The target is the ribosome hibernation promoting factor from Planctomycetota. The site is mainly a face of its beta sheet, where hydrophobic side chains lie among charged ones, and a 77-residue minibinder meets it chiefly through helices 3 and 4 and the loop before them. Nothing here is assayed: all structures and effects on binding are computed predictions.

Target sequence: MQLNMTGRHIDISDAMRDYSQGKVDKLARYYDRITSVDVICEQEASRYRVEMVVRADHKHTFVAHVDASEFYEAVDLLVDKMGRQLTDHKDKVRNRKHSKTGLRMPEAE

Starting binder: PFRFANEEERRAGRRFARVARRLMREMGLTDEQIEAFLREVLSERHGFAIGFYAGDPEELREYVRAYIDQWIEENLQ

In silico complex, binder last:
Amino acid sequence: MQLNMTGRHIDISDAMRDYSQGKVDKLARYYDRITSVDVICEQEASRYRVEMVVRADHKHTFVAHVDASEFYEAVDLLVDKMGRQLTDHKDKVRNRKHSKTGLRMPEAE
Amino acid sequence: PFRFANEEERRAGRRFARVARRLMREMGLTDEQIEAFLREVLSERHGFAIGFYAGDPEELREYVRAYIDQWIEENLQ
């Protein structure tokens, strides 16, 4: 999955890229039609503003943003928020096709 | 909260708002709904990300539409 990261007033380190890539790759569990992800990070003093833009097939675009005191925390929160949006989108598509009943993840929880 | 952004980011916010108003009117939303959306979503803290997409009309439109869709989901269900 293609991840593009850009920062304002913050250098995006290899460690930050690797962490973000690993978390973003998990989004495919929620929706397998993702084509690219942008992560846009801004630091002001001791606060981080991070925004995530997920692009999927058929020009579907999803957005989320958070403020946090640490970059890694912001990424964790963003993936949670985005995962919820992608799950809701997938459920709407599956409900229209009326084929939903078998999508349980036994190891969740 | 974020400290207030520069003038370039405020201009990008105005472009976001112009696109949002056009799209939301086409979707049949009222002026009251449009202003509620802009008040909630458009803030100084969005300026950098908006500026990142503001240079390409298609990217900006997709970005704005995503925020509109999210707002509709959260507020109008």
């Amino acid at each position: 999955m293609q991840l593009n990261m850009t920062g304002r007033h913050i250098d995006i380190s290899d460690a930050m890229r690797d962490y973000s890539q690993g978390k973003v790759d998990k989004l495919a569990r929620y929706y397998d039609r993702i084509t690219s992800v942008d992560v846009i990070c801004e630091q002001e003093a001791s606060r981080y503003r991070v925004e995530m833009v997920v692009r999927a097939d058929h020009k579907h675009t999803f957005v989320a943003h958070v403020d946090a005191s640490e970059f890694y925390e912001a990424v964790d929160l963003l993936v949670d928020k985005m995962g919820r949006q992608l799950t809701d989108h997938k459920d709407k598509v599956r409900n229209r096709k009326h084929s939903k009943t078998g999508l349980r993840m036994p190891e969740a929880e | 909260p974020f400290r207030f952004a520069n003038e370039e980011e405020r201009r990008a916010g105005r472009r976001f708002a112009r696109v949002a108003r056009r799209l939301m009117r086409e979707m049949g939303l009222t002026d009251e709904q449009i202003e509620a959306f802009l008040r909630e979503v458009l803030s100084e803290r969005h300026g950098f990300a908006i500026g990142f997409y503001a240079g390409d009309p298609e990217e900006l439109r997709e970005y704005v539409r995503a925020y509109i869709d999210q707002w509709i989901e959260e507020n109008l269900q």

Substitutions are always in the binder, and target residues are labelled as such. Each variant is built on and compared with the baseline, the best design so far.

## F48Y+E58I

Q: F48 in helix 3 rests against target G7, R8, I40 and E42, while E58 in helix 4 pairs with target K59. Is F48Y+E58I predicted to strengthen or weaken the complex?

A: Neither, so the baseline stays. Y48 adds hydrogen bonds to target T6 and the G7 backbone, while I58 loses the salt bridge. The effects may cancel, or both may be small.

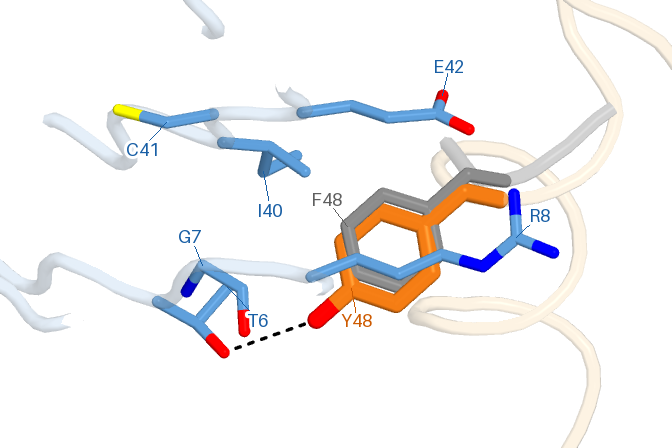
F48Y beside target T6, G7, R8, I40 and E42, with the old side chain gray, the new orange and target residues blue. The close-ups each come from a single predicted structure, whose polar contacts are dashed; the text follows the consensus of the predictions, so the two can differ.

## Y53F+Y63H

Q: Y53 in helix 3 and Y63 in helix 4 both touch target V53 and hydrogen-bond to target D38 and E51, respectively. Does predicted binding rise after Y53F+Y63H?

A: No, it falls sharply, and the binder cannot be reliably placed. Removing one hydroxyl and shortening the other side chain may cost both bonds to the carboxylates.

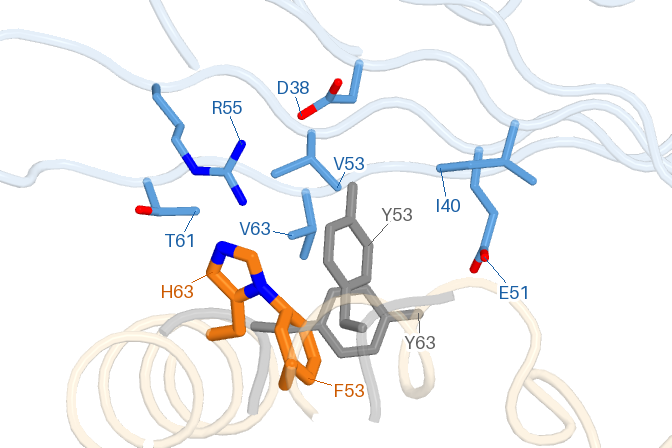
Y53F+Y63H with target D38, I40, E51, V53 and V63.

## F2Y+Y53R

Q: Loop residue F2 lies against target E42, E44, Y48 and R49, and Y53 covers target I40 and V53. Does F2Y+Y53R improve modelled recognition?

A: No, recognition worsens. Y2 makes no lasting contact. R53 forms a salt bridge with target D38 but gives up the hydrophobic contacts and approaches positively charged target R55. Either substitution could be responsible.

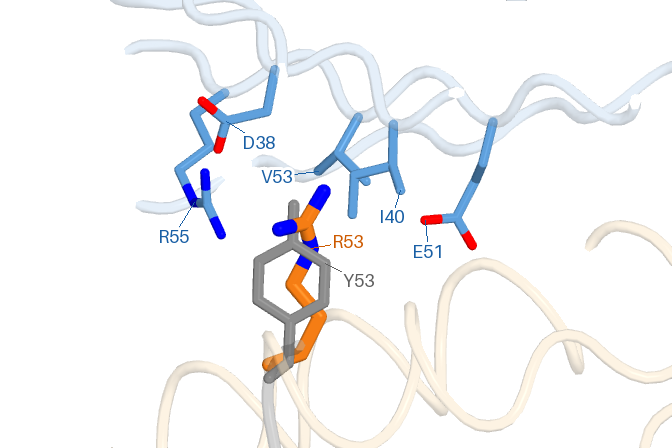
Y53R with target D38, I40, V53 and R55.

## R45P+H46Y

Q: In the loop, R45 pairs with target D67 and makes a backbone hydrogen bond with target R49, while H46 bonds to target H65. Does R45P+H46Y give the target a stronger predicted partner?

A: No, a much weaker one, with no dependable docking. Proline restricts the backbone and tyrosine adds bulk, so either might distort the loop.

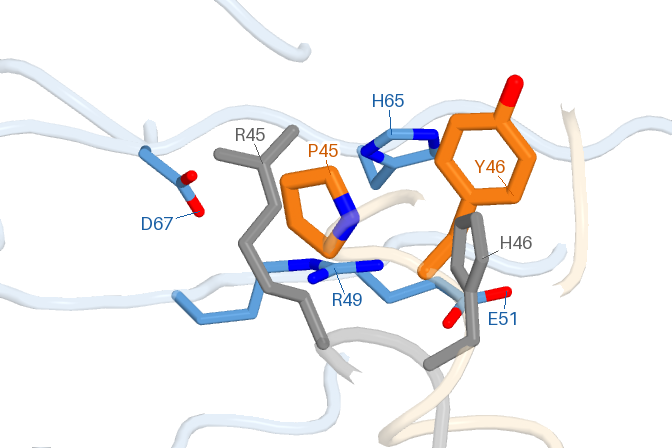
R45P+H46Y laid onto the earlier pose, near target R49, H65 and D67.

## E58D

Q: E58 forms a salt bridge with target K59. Does the E58D variant retain less predicted affinity than the baseline?

A: No, it retains about the same and is not adopted. The shorter aspartate makes no lasting contact, suggesting that this salt bridge contributes little.

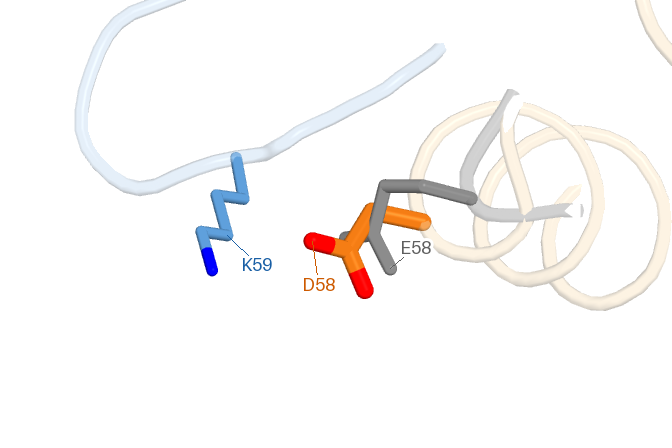
E58D with target K59.

## H46S+Y67E

Q: H46 contacts target H65, and Y67 in helix 4 hydrogen-bonds to target E51 and touches target V63. Does H46S+Y67E strengthen or weaken the modelled complex?

A: It weakens it. S46 bonds to target E42 instead, and binder R45 loses its salt bridge. E67 still touches target V63 but brings negative charge near target E51, a plausible cost alongside the loop changes.

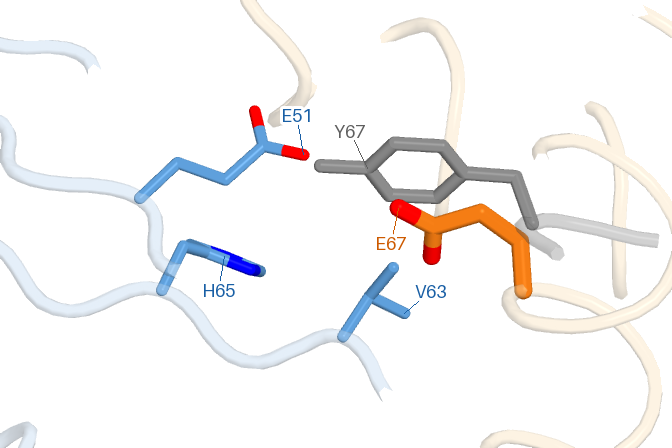
Y67E with target E51, V63 and H65.

## F2Y+A66W

Q: F2 covers the patch around target Y48, and A66 in helix 4 sits against target T61 and V63. Does computed binding rise after F2Y+A66W?

A: No, it drops steeply, leaving no trustworthy pose. Tryptophan may not fit where alanine meets the sheet, although F2Y could share the blame.

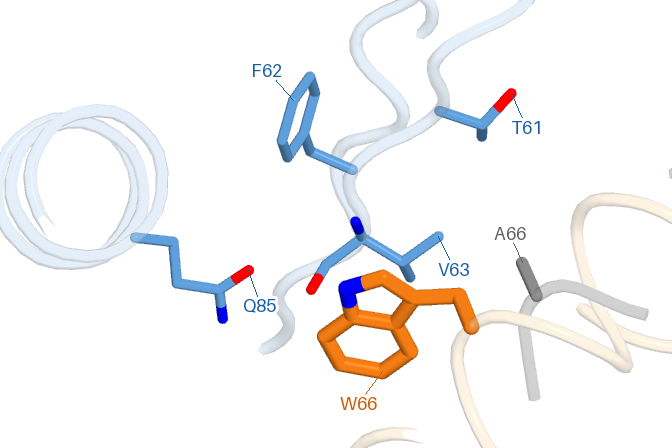
A66W with target T61, F62, V63 and Q85.

## F48H+Y67R

Q: F48 spans target G7, R8, I40 and E42, and Y67 bonds to target E51. Is F48H+Y67R expected to improve recognition?

A: No, recognition worsens. H48 keeps only target I40 and E42, R67 keeps only target V63, and binder H46 loses its packing against target H65. The thinner interface may explain the decline.

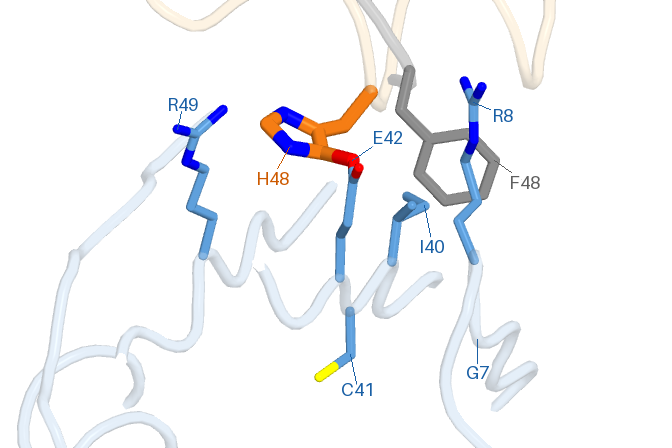
F48H with target G7, R8, I40 and E42.

## Y67H

Q: Y67 leans on target E51 and V63. Does Y67H give the target a stronger partner in the prediction?

A: No, an equivalent one, so the starting design remains the baseline. H67 keeps the hydrogen bond to target E51 and contact with target V63, though binder Q70 loses its bond to that valine's backbone. Tyrosine appears replaceable here.

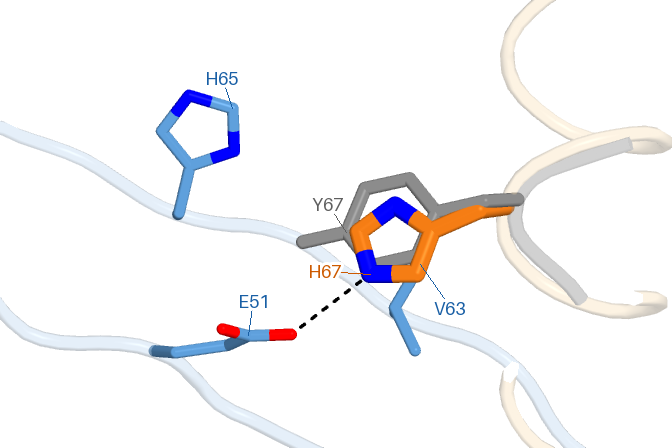
Y67H with target E51, V63 and H65.

## F48P+F52H

Q: In helix 3, F48 reaches target G7, R8, I40 and E42, and F52 touches target T6 and I40. Does F48P+F52H retain less predicted affinity?

A: No, it holds more and becomes the baseline. The pose shifts: P48 nestles against target I40, E42, R49, V50 and E51, H52 touches target I40, and binder A49 gains a backbone hydrogen bond with target E51. Compact proline often suits the start of a helix and may allow closer seating, but neither substitution is tested alone.

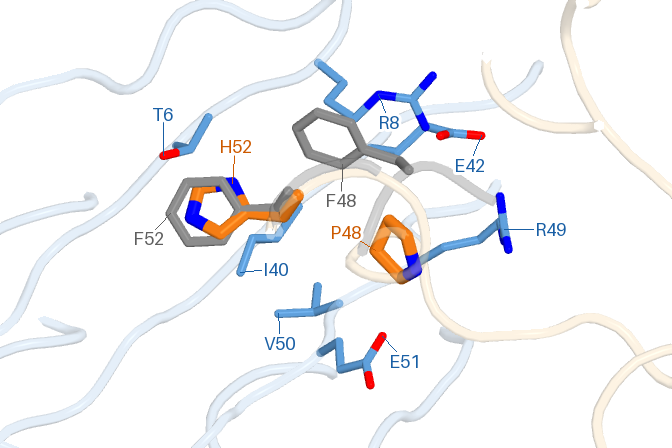
F48P+F52H near target T6, I40, E42, R49 and E51, with the old binder laid onto the new pose.

## Y67N

Q: Y67 now bonds to target E51 and rests against target V63 and H65. Does Y67N strengthen or weaken the predicted complex?

A: It strengthens it and is carried forward. N67 only grazes target V63, while binder H52, Y53 and Q70 gain packing against target T6, I40 and V63, respectively. Salt bridges to target K59 and R55 disappear, as does the contact of binder A66 with target V63. A smaller, neutral side chain may let other residues settle better.

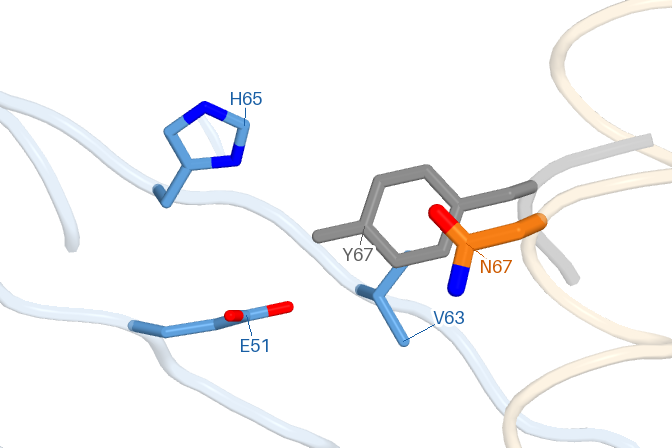
Y67N with target E51, V63 and H65.

## R45D+G51A

Q: R45 now makes a backbone hydrogen bond with target H65, and G51 in helix 3 brushes target R8. Does predicted binding rise after R45D+G51A?

A: No, it falls greatly. A51 remains peripheral, but D45 lies near target D67, binder H46 loses its backbone bond with target R49, and P48 loses some packing. Repulsion between the aspartates may displace the loop.

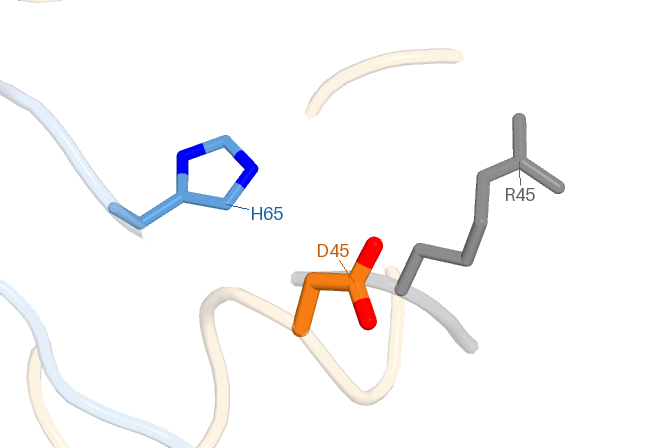
R45D near target H65, with the old binder laid onto the new pose.

## L23A

Q: L23 in helix 1 has no persistent contact with the target. Does L23A improve computed recognition?

A: No, recognition is essentially unaffected, and leucine stays. A23 makes no lasting contact either, which probably explains the indifference.

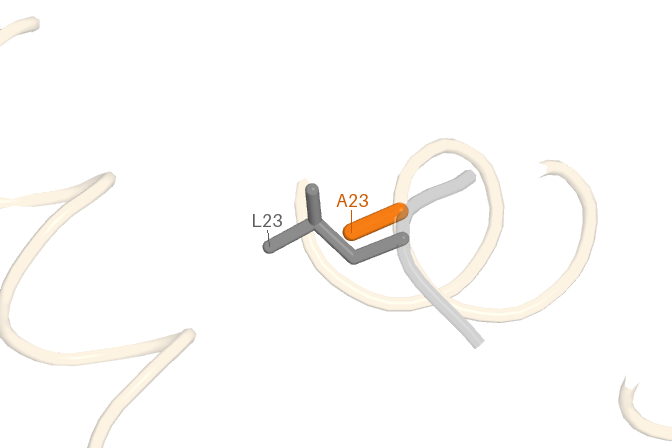
L23A, with no target residue close enough to draw.

## P48D

Q: P48 sits against target I40, E42, R49, V50 and E51. Is P48D expected to give the target a stronger partner?

A: No, a far weaker one. D48 pairs with target R8, the pose shifts, and the loop loses its backbone bonds with target H65 and R49. A carboxylate probably suits neither the hydrophobic nor the acidic parts of proline's site, and new helix 4 contacts do not compensate.

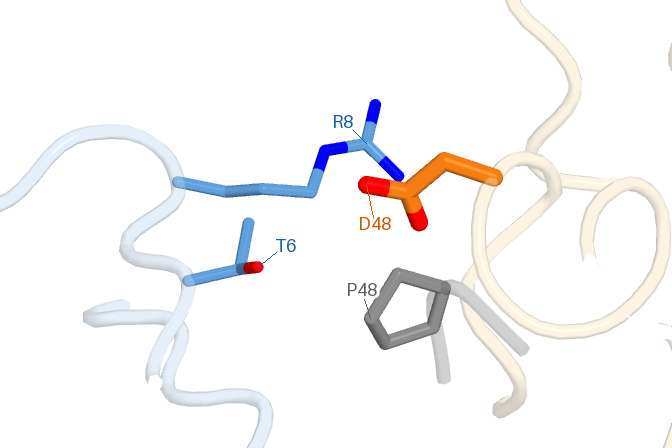
P48D near target T6 and R8, with the old binder laid onto the new pose.

## H52E+Y53H

Q: H52 touches target T6 and I40, while Y53 covers target I40 and V53 and bonds to target D38 and R55. Does H52E+Y53H retain less modelled affinity?

A: Yes, much less, and its placement is uncertain. Glutamate may put charge against a hydrophobic surface, and histidine may be too short to reach tyrosine's partners.

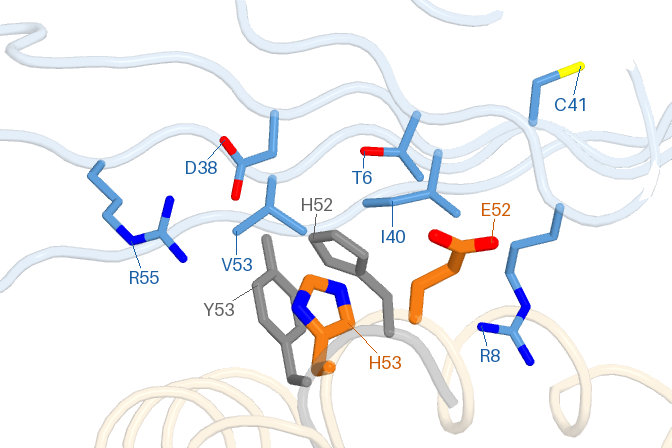
H52E+Y53H laid onto the earlier pose, near target T6, D38, I40, V53 and R55.

## P1Q+G51A

Q: P1, at the binder's N-terminus, has no stable target contact, and G51 skims target R8. Does P1Q+G51A strengthen or weaken the computed complex?

A: It does neither, and the baseline stands. Contacts at both positions are unchanged, though binder A49 leaves target I40. This tolerance points to R45D as the likelier problem in R45D+G51A.

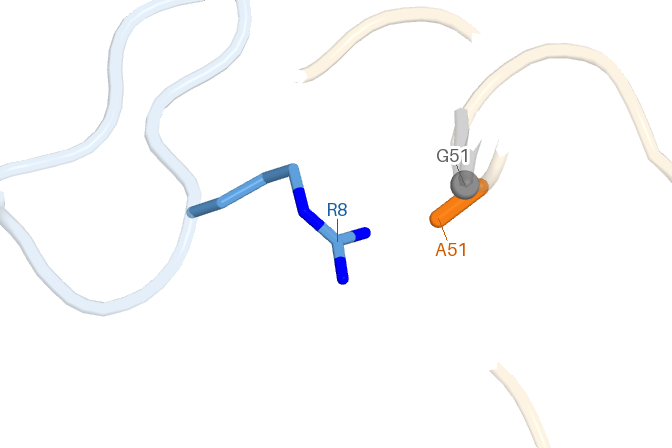
G51A with target R8.

## E44Y+H46D

Q: In the binder's loop, E44 lightly contacts target R49, with which H46 makes a backbone hydrogen bond. Does predicted binding rise after E44Y+H46D?

A: No, it falls sharply. Y44 reaches target H65, but D46 disengages, and binder Y53 and Q70 lose hydrogen bonds to target R55 and V63, respectively. A disturbed loop may unsettle the wider interface.

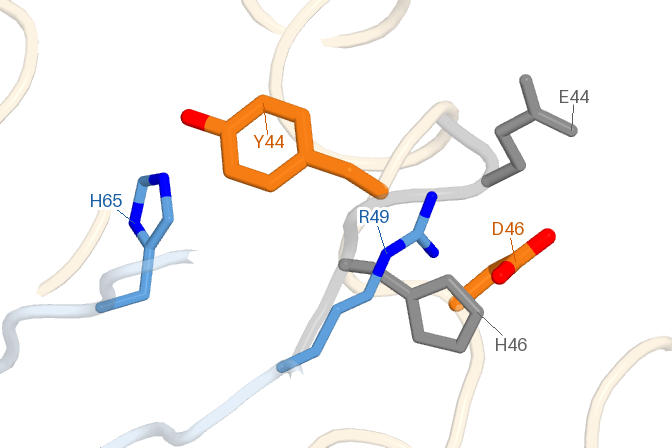
E44Y+H46D near target R49 and H65, with the old binder laid onto the new pose.

## E9D+G51A

Q: E9 in helix 1 pairs with target R8 but lies near target E42, and G51 just reaches target R8. Does E9D+G51A improve predicted recognition?

A: Yes, recognition improves, and both substitutions are kept. D9 preserves the salt bridge without the close approach to target E42, A51 stays marginal, and binder A49 leaves target I40. Since P1Q+G51A changes little, reduced repulsion at position 9 is the likelier reason, though E9D is not tested alone.

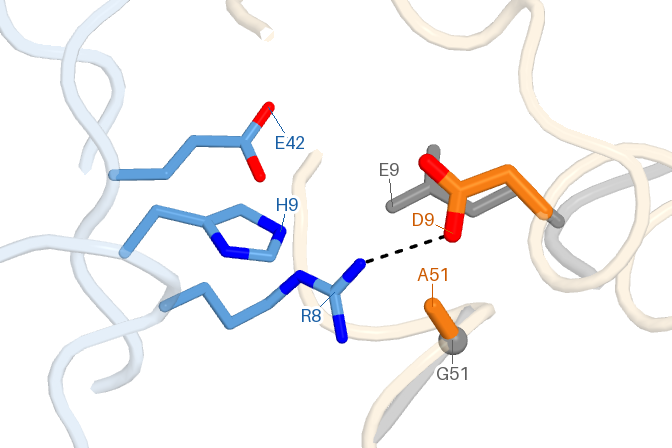
E9D+G51A with target R8, H9 and E42.

## The resulting design

The best design carries E9D+F48P+G51A+F52H+Y67N. It is predicted to bind far better than the start, with a confidently modelled interface.

Final binder: PFRFANEEDRRAGRRFARVARRLMREMGLTDEQIEAFLREVLSERHGPAIAHYAGDPEELREYVRANIDQWIEENLQ

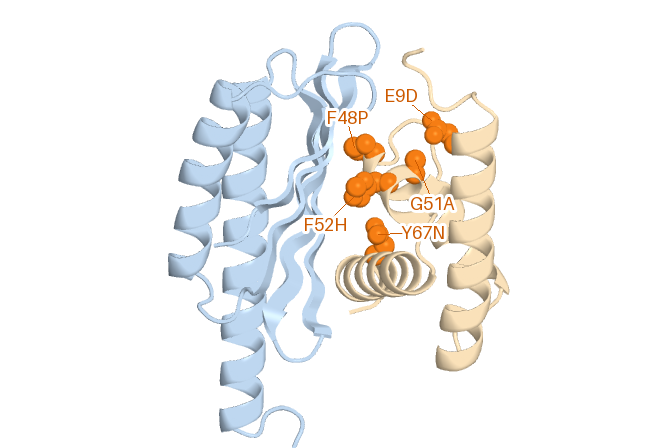
The final complex, with the target pale blue, the binder pale orange and side chains that differ from the start as orange spheres.

## What this target wants

The predictions favor covering target I40, V53 and V63 while satisfying the polar residues around them. Tyrosine does both at binder positions 53 and 63, bonding to target D38 and R55 from the first and target E51 from the second. Proline at 48 with histidine at 52 is the preferred pairing over target I40, and the loop at 44 to 46 holds target R49 and H65 through backbone hydrogen bonds.

Along helix 4, the models favor small side chains at 66 and 67, namely alanine and neutral asparagine. Binder Q70 bonds to target Q85 and the V63 backbone, while binder D9, E62 and E73 pair with target R8, R55 and K92, respectively. Positions 1, 23 and 58 appear to matter little.

The predictions argue most directly against aspartate at 48. Paired substitutions also caution against acids at 45, 46 or 52, proline at 45, bulk at 66, charge at 67 and replacing either central tyrosine. A new salt bridge is not expected to help when it costs the central packing or the loop's backbone bonds.